# Substitution analysis of a minibinder against cytochrome b pre-mRNA-processing protein 3

Target, cytochrome b pre-mRNA-processing protein 3 from Alphaproteobacteria: MLNRLFRKKISERTVAELYGAIVEQARQPVFFRDLGVPDTLEGRFETISLHAWLVMRRLAMGGPAVADFNQALFDFMFADLDFNLRELGASDMKVGERVKELASHYYGRVQAYDTGLAGTDGATLEAALDRNLYGSTLPEPEHVAAMAAYARRQLAHLEAFPVERLLAGDITFIS

Starting minibinder, 63 residues: MSPEEELEEIYEDMREAFSEGDDTAFDEFKEEFIEFIEENADDDAAAYYLAKVMNLEWQHQLR

Computed backbone of the complex, before any changes:
């Protein structure tokens, strides 16, 4: 009964509101000015991807009961990311190739962040961030460490954040 | 049945298996999806359903 009620309440407006909040947080100047993320289209894309990972990981903790909402958020985000790639000059690529490349790119980051968070086989979140968020730039180690600390604080905050508020499109981030 | 309709059906089977906690069925439908994708790699709908299945698989791994 409860799962049916949650599925019936997934609105496009609610999903759009939550995604908008993710993007708004990812646009905060602190990441670029103070933490050294490249202020490029790639750096902005990777910062959105990092924040999407944080929120969608929180949603996944709700298990099957919130899976349809998680999927709706993913579909909305993926459509937005794909639209932005088309505007960047990927218009000559076949749709299928572009979409597959975006999916592989996004889930490569997700897997790297999950592995770094778990610490398996010496993996660190810092190394995952350096490789995936900072990319080919040479960030100061203190910036990478501060970004990893931010991500860990945000994960802890979101783990305690009520899932019912997320399902209503409502979220607060720490700074 | 069109390739898109087949992909949707397999995806919905996976989603239902996930919802029911049936890991064996989930894995069997995932294999069916992979085989269909390999046979239909150039279909545009296949790429969108691949992305959706990747997200569902990720959720399955985290639960």
């Amino acid at each position: 009964m409860l799962n049916r009620l949650f599925r019936k309440k997934i609105s496009e407006r609610t999903v759009a509101e939550l995604y908008g909040a993710i993007v708004e947080q990812a646009r905060q100047p602190v990441f670029f000015r103070d933490l050294g993320v490249p202020d490029t289209l790639e750096g902005r894309f990777e910062t959105i991807s990092l924040h999407a990972w944080l929120v969608m990981r929180r949603l996944a903790m709700g298990g099957p009961a919130v899976a349809d909402f998680n999927q709706a958020l993913f579909d909305f985000m993926f459509a937005d990311l794909d639209f932005n790639l088309r505007e960047l000059g990927a218009s000559d690529m076949k749709v299928g190739e572009r979409v597959k490349e975006l999916a592989s790119h996004y889930y490569g980051r997700v897997q790297a962040y999950d592995t770094g968070l778990a610490g398996t086989d010496g993996a660190t979140l810092e190394a995952a961030l350096d490789r995936n968020l900072y990319g080919s730039t040479l960030p100061e180690p203190e910036h990478v460490a501060a970004m990893a600390a931010y991500a860990r604080r945000q994960l802890a905050h979101l783990e305690a954040f009520p899932v019912e508020r997320l399902l209503a499109g409502d979220i607060t981030f720490i700074s | 049945m069109s390739p898109e309709e087949e992909l949707e059906e397999i995806y919905e089977d996976m989603r239902e298996a996930f919802s029911e906690g049936d890991d064996t069925a989930f894995d069997e439908f995932k294999e069916e999806f992979i085989e269909f994708i390999e046979e239909n790699a150039d279909d545009d709908a296949a790429a969108y359903y691949l992305a959706k299945v990747m997200n569902l698989e990720w959720q399955h791994q985290l639960r």

The site is a largely helical surface where target Met56, Phe74, Phe78, Val99 and Tyr107 offer nonpolar contacts, and target Asp68, Asn70, Gln71, Asp75 and Asp114 offer polar ones. Binder helix 3 supplies most of the starting interface, with further contacts from helix 1 and a loop.

All structures described here, like all gains, losses and neutral outcomes, are computed rather than measured. Each variant is built on and compared with the baseline, the best design up to that point, which is initially the starting sequence. Substitutions always refer to the binder.

## 1. F18H

Binder Phe18, in helix 1, rests against target Pro64 and Ala67. Histidine is predicted to be tolerated here. It keeps only the Pro64 contact, suggesting that the one with Ala67 contributes little. The baseline is unchanged.

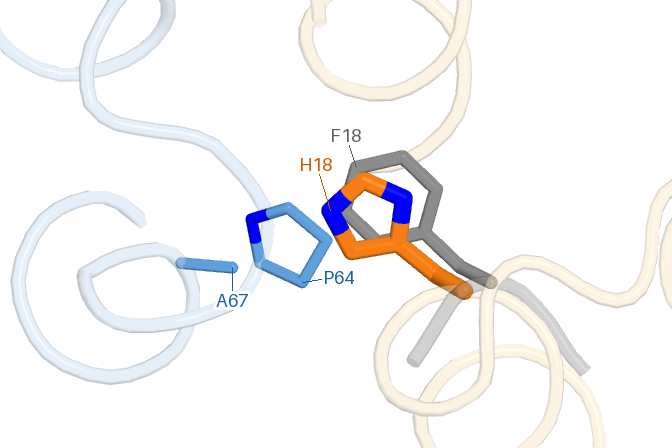
F18H beside target Pro64 and Ala67, with the old side chain in gray, the new one in orange and target residues in blue. Only one of the repeated predictions is pictured each time, with dashes for its possible hydrogen bonds; only those that persist from model to model count as bonds in the text.

## 2. M54V+Q59T

In binder helix 3, Met54 contacts target Ala103 and Tyr107, while Gln59 contacts target Ala67 and Asn70. The pair gives a large predicted loss and is discarded. No reliable binding geometry emerges. Both replacements are shorter and β-branched, which could reduce reach and helix stability, but their effects cannot be separated.

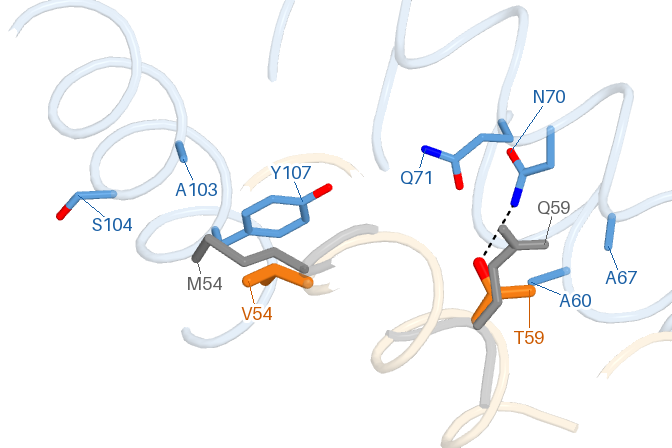
M54V and Q59T with target residues including Ala67, Asn70, Ala103 and Tyr107.

## 3. A51F+Q59W

Binder Ala51 sits against target Phe74 and Phe78, and binder Gln59 against Ala67 and Asn70. Placing aromatic residues at both helix 3 positions is computed to be strongly unfavorable. The binder can no longer be placed with confidence. Crowding where alanine fitted is plausible, although the tryptophan could equally be responsible.

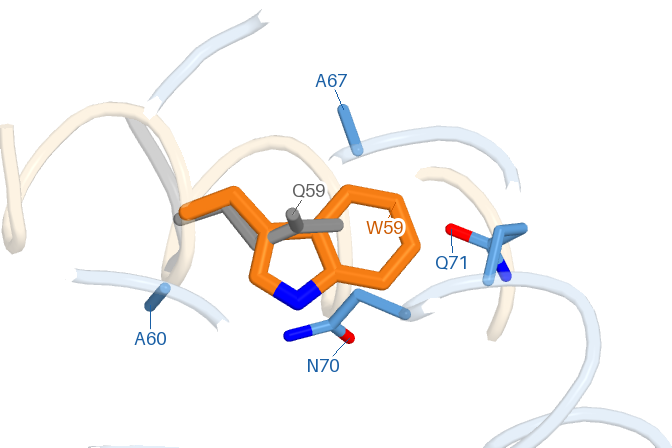
Q59W, superimposed on the baseline pose, near target Ala60, Ala67, Asn70 and Gln71.

## 4. Y11F

Binder Tyr11, in helix 1, lies against target Gln71. Predicted affinity is essentially unchanged without its hydroxyl. Phenylalanine preserves the contact, and the backbone of binder Lys52 gains a hydrogen bond to Gln71. The hydroxyl appears dispensable, but the substitution is not carried forward.

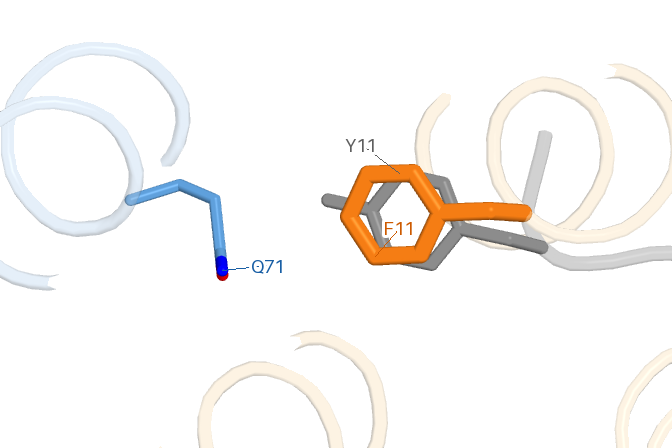
Y11F beside target Gln71.

## 5. A47H+N55K

In helix 3, binder Ala47 nestles against target Gly96, Val99 and Lys100. Binder Asn55 hydrogen-bonds to target Asn70, Gln71 and Tyr107 and also touches Phe74. This variant is predicted to be severely damaging, and its bound arrangement is uncertain. Histidine may be too bulky, or lysine may bury a charge beside aromatic rings, but neither effect is isolated.

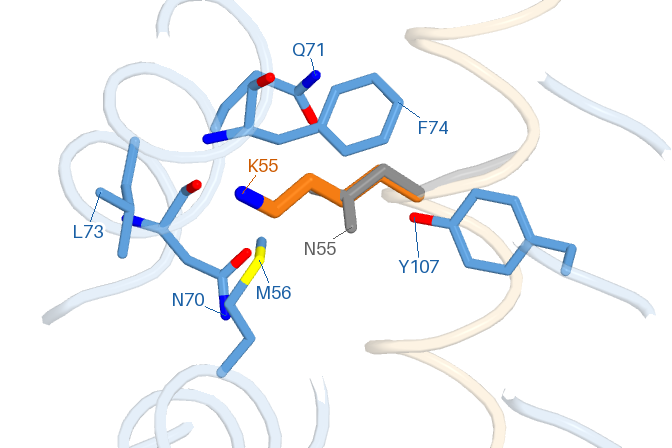
N55K, superimposed on the baseline pose, with target residues including Asn70, Gln71, Phe74 and Tyr107.

## 6. R15Y+W58M

Binder Arg15, in helix 1, forms a salt bridge with target Asp68 and lies against the like-charged Arg7. Binder Trp58, in helix 3, contacts target Trp53, Met56, Arg57, Tyr107 and Val110 and hydrogen-bonds to Asp114. Predicted affinity decreases sharply.

Tyr15 still touches Arg7 and hydrogen-bonds to Asp68, whereas Met58 reaches only Met56 and Arg57. Binder Asp44 also loses its contacts, and new hydrogen bonds elsewhere do not appear to compensate. Losing the broad indole ring, the salt bridge or both could explain the result.

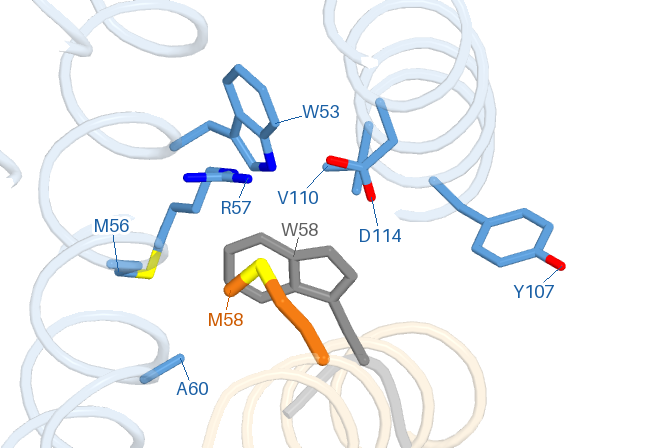
W58M with target residues including Trp53, Met56, Arg57, Val110 and Asp114.

## 7. D44M

Early in helix 3, binder Asp44 touches target Val95 and hydrogen-bonds to the backbone of Gly96. Methionine is computed to be unfavorable. It retains the Val95 contact without the hydrogen bond, suggesting that a good acceptor matters more here than added nonpolar surface.

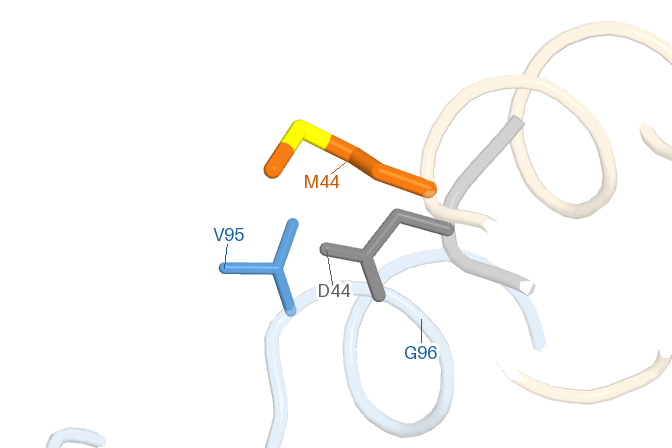
D44M beside target Val95 and Gly96.

## 8. R15N

Binder Arg15, which pairs with target Asp68 close to target Arg7, is now replaced alone. The result is a predicted loss. Asn15 hydrogen-bonds to Asp68 but no longer touches Arg7. The salt bridge and packing of arginine probably outweigh the repulsion from its positive neighbor.

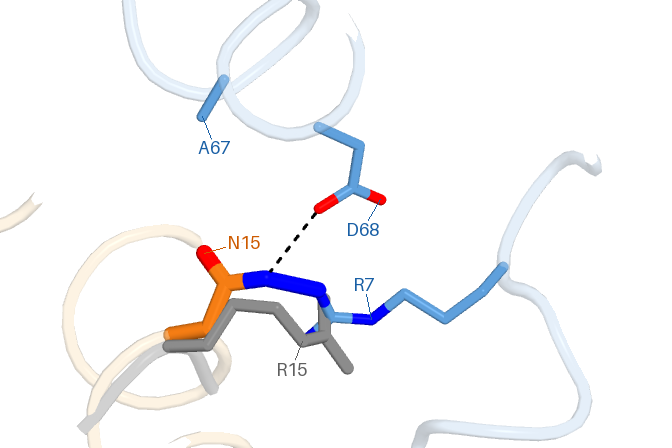
R15N with target Arg7, Ala67 and Asp68.

## 9. Y48V+Q59R

Binder Tyr48, in helix 3, leans on target Val99, and binder Gln59 on Ala67 and Asn70. Together the substitutions are computed to be highly unfavorable. With no dependable model of the complex, contacts cannot explain why. Every pair so far that replaces Gln59 gives a large predicted loss, but each also alters another interface residue.

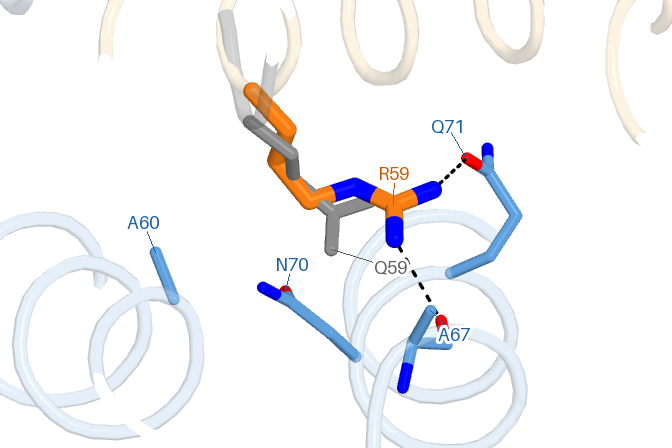
Q59R with target Ala60, Ala67, Asn70 and Gln71.

## 10. A41D

Binder Ala41, in the loop before helix 3, hydrogen-bonds through its backbone to target Lys100. Aspartate is predicted to be tolerated and is not retained. The bond persists, as is reasonable for a main-chain contact, and the added charge forms no salt bridge with Lys100.

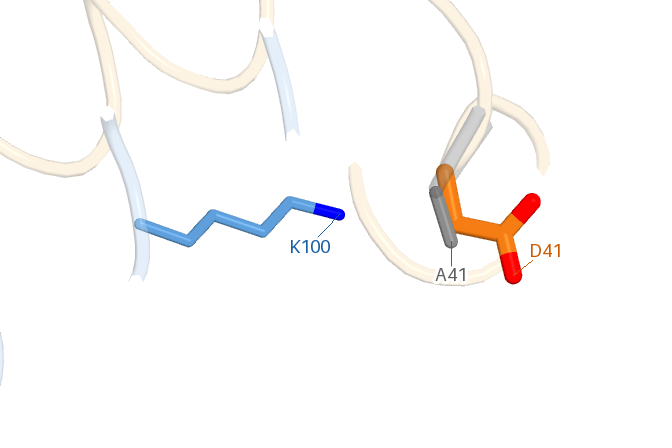
A41D beside target Lys100.

## 11. Y11H+L62P

Binder Tyr11 touches target Gln71, and binder Leu62, at the end of helix 3, touches target Arg57 and Ala60. The computed effect is neutral, so the baseline stands. Neither new residue holds a stable target contact, but binder Trp58 and Arg63 now meet Ala60. Both substituted positions seem peripheral, and proline probably disrupts little so near the chain end.

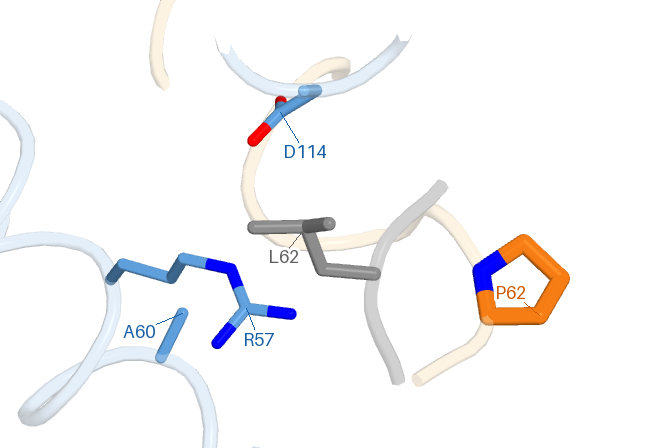
L62P with target Arg57, Ala60 and Asp114.

## 12. K52N

Midway along helix 3, binder Lys52 forms a salt bridge with target Asp75. Asparagine causes a large predicted loss. Asn52 makes only a backbone hydrogen bond to target Gln71, and several outlying contacts shift. Because this is a single substitution, the missing charge pair is the likeliest cause.

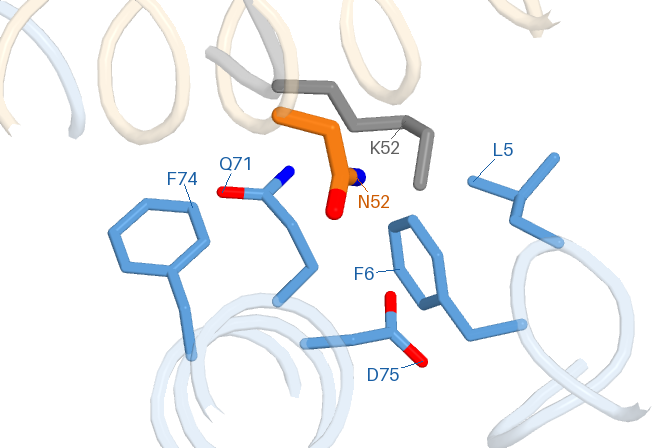
K52N with target residues including Gln71, Phe74 and Asp75.

## 13. N55L

Binder Asn55 hydrogen-bonds to target Asn70, Gln71 and Tyr107, next to Phe74. With the similarly sized leucine, predicted affinity decreases steeply. Leu55 touches target Met56, Gln71 and Phe74 but loses those hydrogen bonds and all contact with Tyr107. Binder Asp44 and Tyr48 also disengage. Leucine apparently adds too little packing to repay the lost polar interactions.

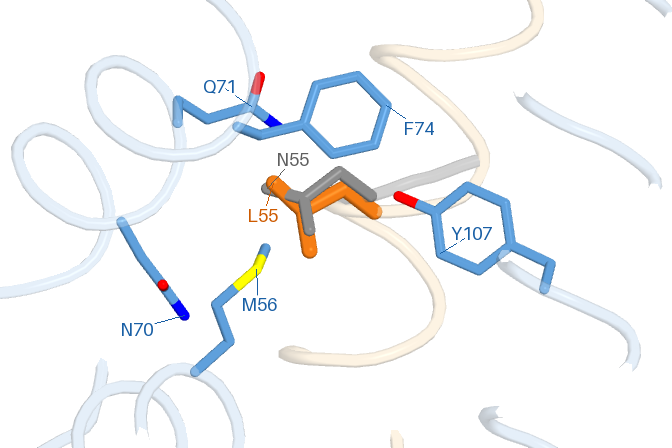
N55L with target Met56, Asn70, Gln71, Phe74 and Tyr107.

## 14. D44V+N55W

Binder Asp44 engages target Val95 and the Gly96 backbone, while binder Asn55 bonds to Asn70, Gln71 and Tyr107. The combination is predicted to be highly damaging. Val44 keeps only the Val95 contact. Trp55 touches target Met56, Gln71, Phe74, Tyr106 and Val110 but makes no hydrogen bond and misses Tyr107. The indole may be oversized, though valine could also contribute, since it loses the same bond as D44M.

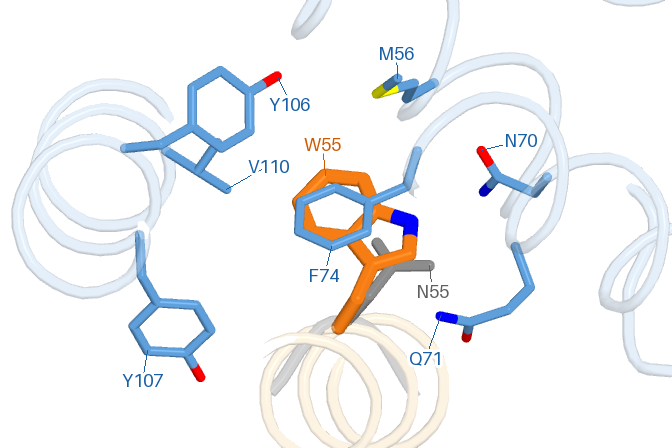
N55W with target residues including Met56, Phe74, Tyr106, Tyr107 and Val110.

## 15. A41G+L62I

The backbone of binder Ala41 bonds to target Lys100, and binder Leu62 contacts target Arg57 and Ala60. Predicted affinity stays about level, and neither substitution is kept. Ile62 preserves its contacts, Gly41 has no persistent partner, and binder Ser19 gains a hydrogen bond to target Asn3. The loop contact may be minor, or its loss may be offset.

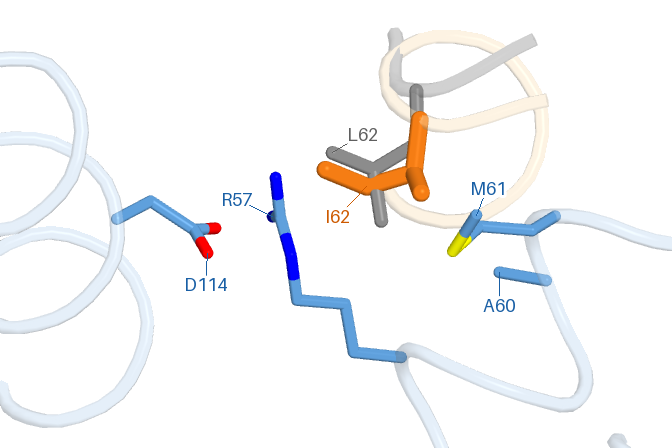
L62I with target Arg57, Ala60, Met61 and Asp114.

## 16. N55F

Binder Asn55, the hydrogen-bond partner of target Asn70, Gln71 and Tyr107, becomes phenylalanine. The substitution is predicted to be advantageous, and this variant becomes the baseline.

Phe55 fits against target Met56, Asn70, Gln71, Phe74 and Tyr107, and its backbone hydrogen-bonds to Tyr107. New hydrogen bonds join the backbone of binder Lys52 to target Gln71, and binder Gln59 to the backbone of target Ala67, while binder Trp58 loses contact with Tyr107. A phenyl ring seems to fill this partly aromatic pocket well enough to replace the amide. Shape probably matters more than hydrophobicity alone, since neither leucine nor tryptophan contacts Asn70 or Tyr107.

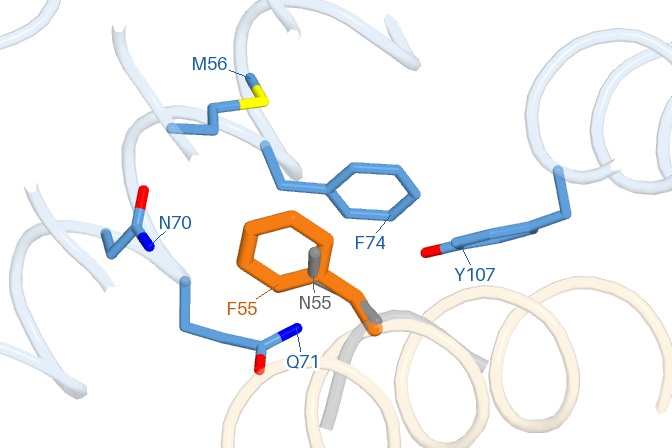
N55F with target Met56, Asn70, Gln71, Phe74 and Tyr107.

## 17. W58Y

In the new baseline, binder Trp58 contacts target Met56, Arg57 and Val110 and hydrogen-bonds to Asp114. Tyrosine is predicted to be tolerated, and tryptophan stays in the baseline. Tyr58 keeps only the Val110 contact and the Asp114 bond. An aromatic hydrogen-bond donor may therefore suffice, a role that methionine cannot fill in variant 6.

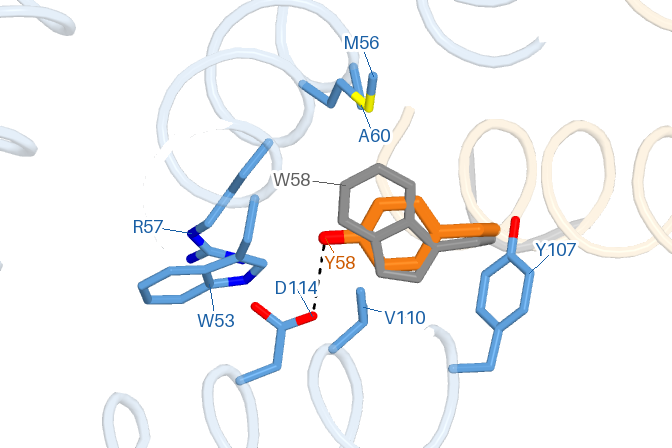
W58Y with target residues including Met56, Arg57, Val110 and Asp114.

## 18. D13N+E16D

In helix 1 of the baseline, binder Asp13 forms a salt bridge with target Arg4. Binder Glu16 hydrogen-bonds to the backbone of target Met1 and touches Asn3. Predicted affinity increases, and both substitutions are carried forward.

Asn13 hydrogen-bonds to Arg4, while Asp16 forms salt bridges with target Arg4 and Arg7. Binder Glu9 trades a backbone hydrogen bond to Arg4 for a salt bridge. Binder Tyr11 gains a hydrogen bond to target Gln71, and the backbone of binder Arg15 gains one to Arg7. The rearranged acidic groups probably match these target arginines better, although neither substitution can be credited alone.

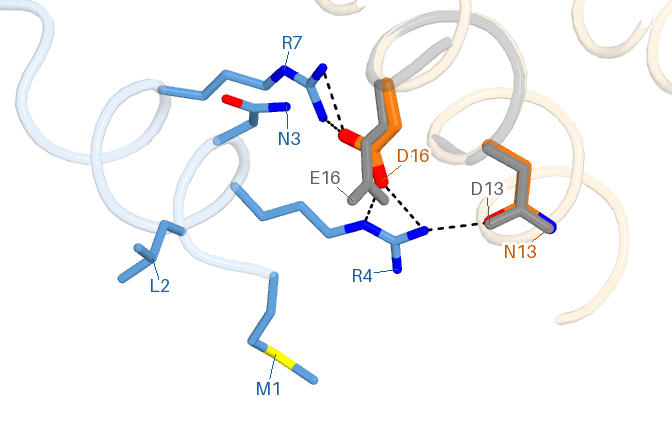
D13N and E16D with target residues including Met1, Asn3, Arg4 and Arg7.

## Final design and interface preferences

The best design is D13N+E16D+N55F, which shows a large predicted gain over the start and a confidently modelled interface.

Final sequence: MSPEEELEEIYENMRDAFSEGDDTAFDEFKEEFIEFIEENADDDAAAYYLAKVMFLEWQHQLR

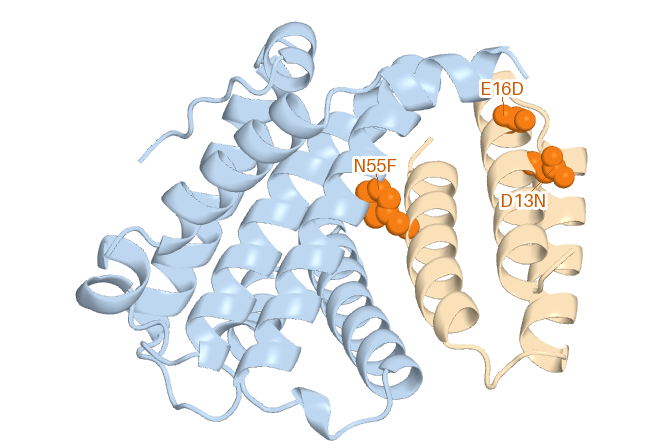
The final complex, with the target in pale blue, the binder in pale orange and side chains that differ from the start as orange spheres.

The predictions favor an interface carried by binder helix 3. Single substitutions support phenylalanine at position 55 against target Met56 and Phe74, lysine at 52 opposite target Asp75, and an acceptor such as aspartate at 44 for the target Gly96 backbone. Position 58 appears to suit an aromatic donor to target Asp114, either tryptophan or tyrosine. In helix 1, the predictions favor Arg15 opposite target Asp68, and Asn13 together with Asp16 facing the target's N-terminal arginines. Binder positions 11, 18, 41 and 62 accept the replacements tested with little computed effect.

The predictions argue against removing the positive charge at binder position 15 or 52, making 44 nonpolar, or placing leucine at 55. On the weaker evidence of paired substitutions, they also discourage enlarging binder Ala47 or Ala51, shortening Tyr48 or Met54 to valine, replacing Gln59, and using lysine or tryptophan at 55 or methionine at 58.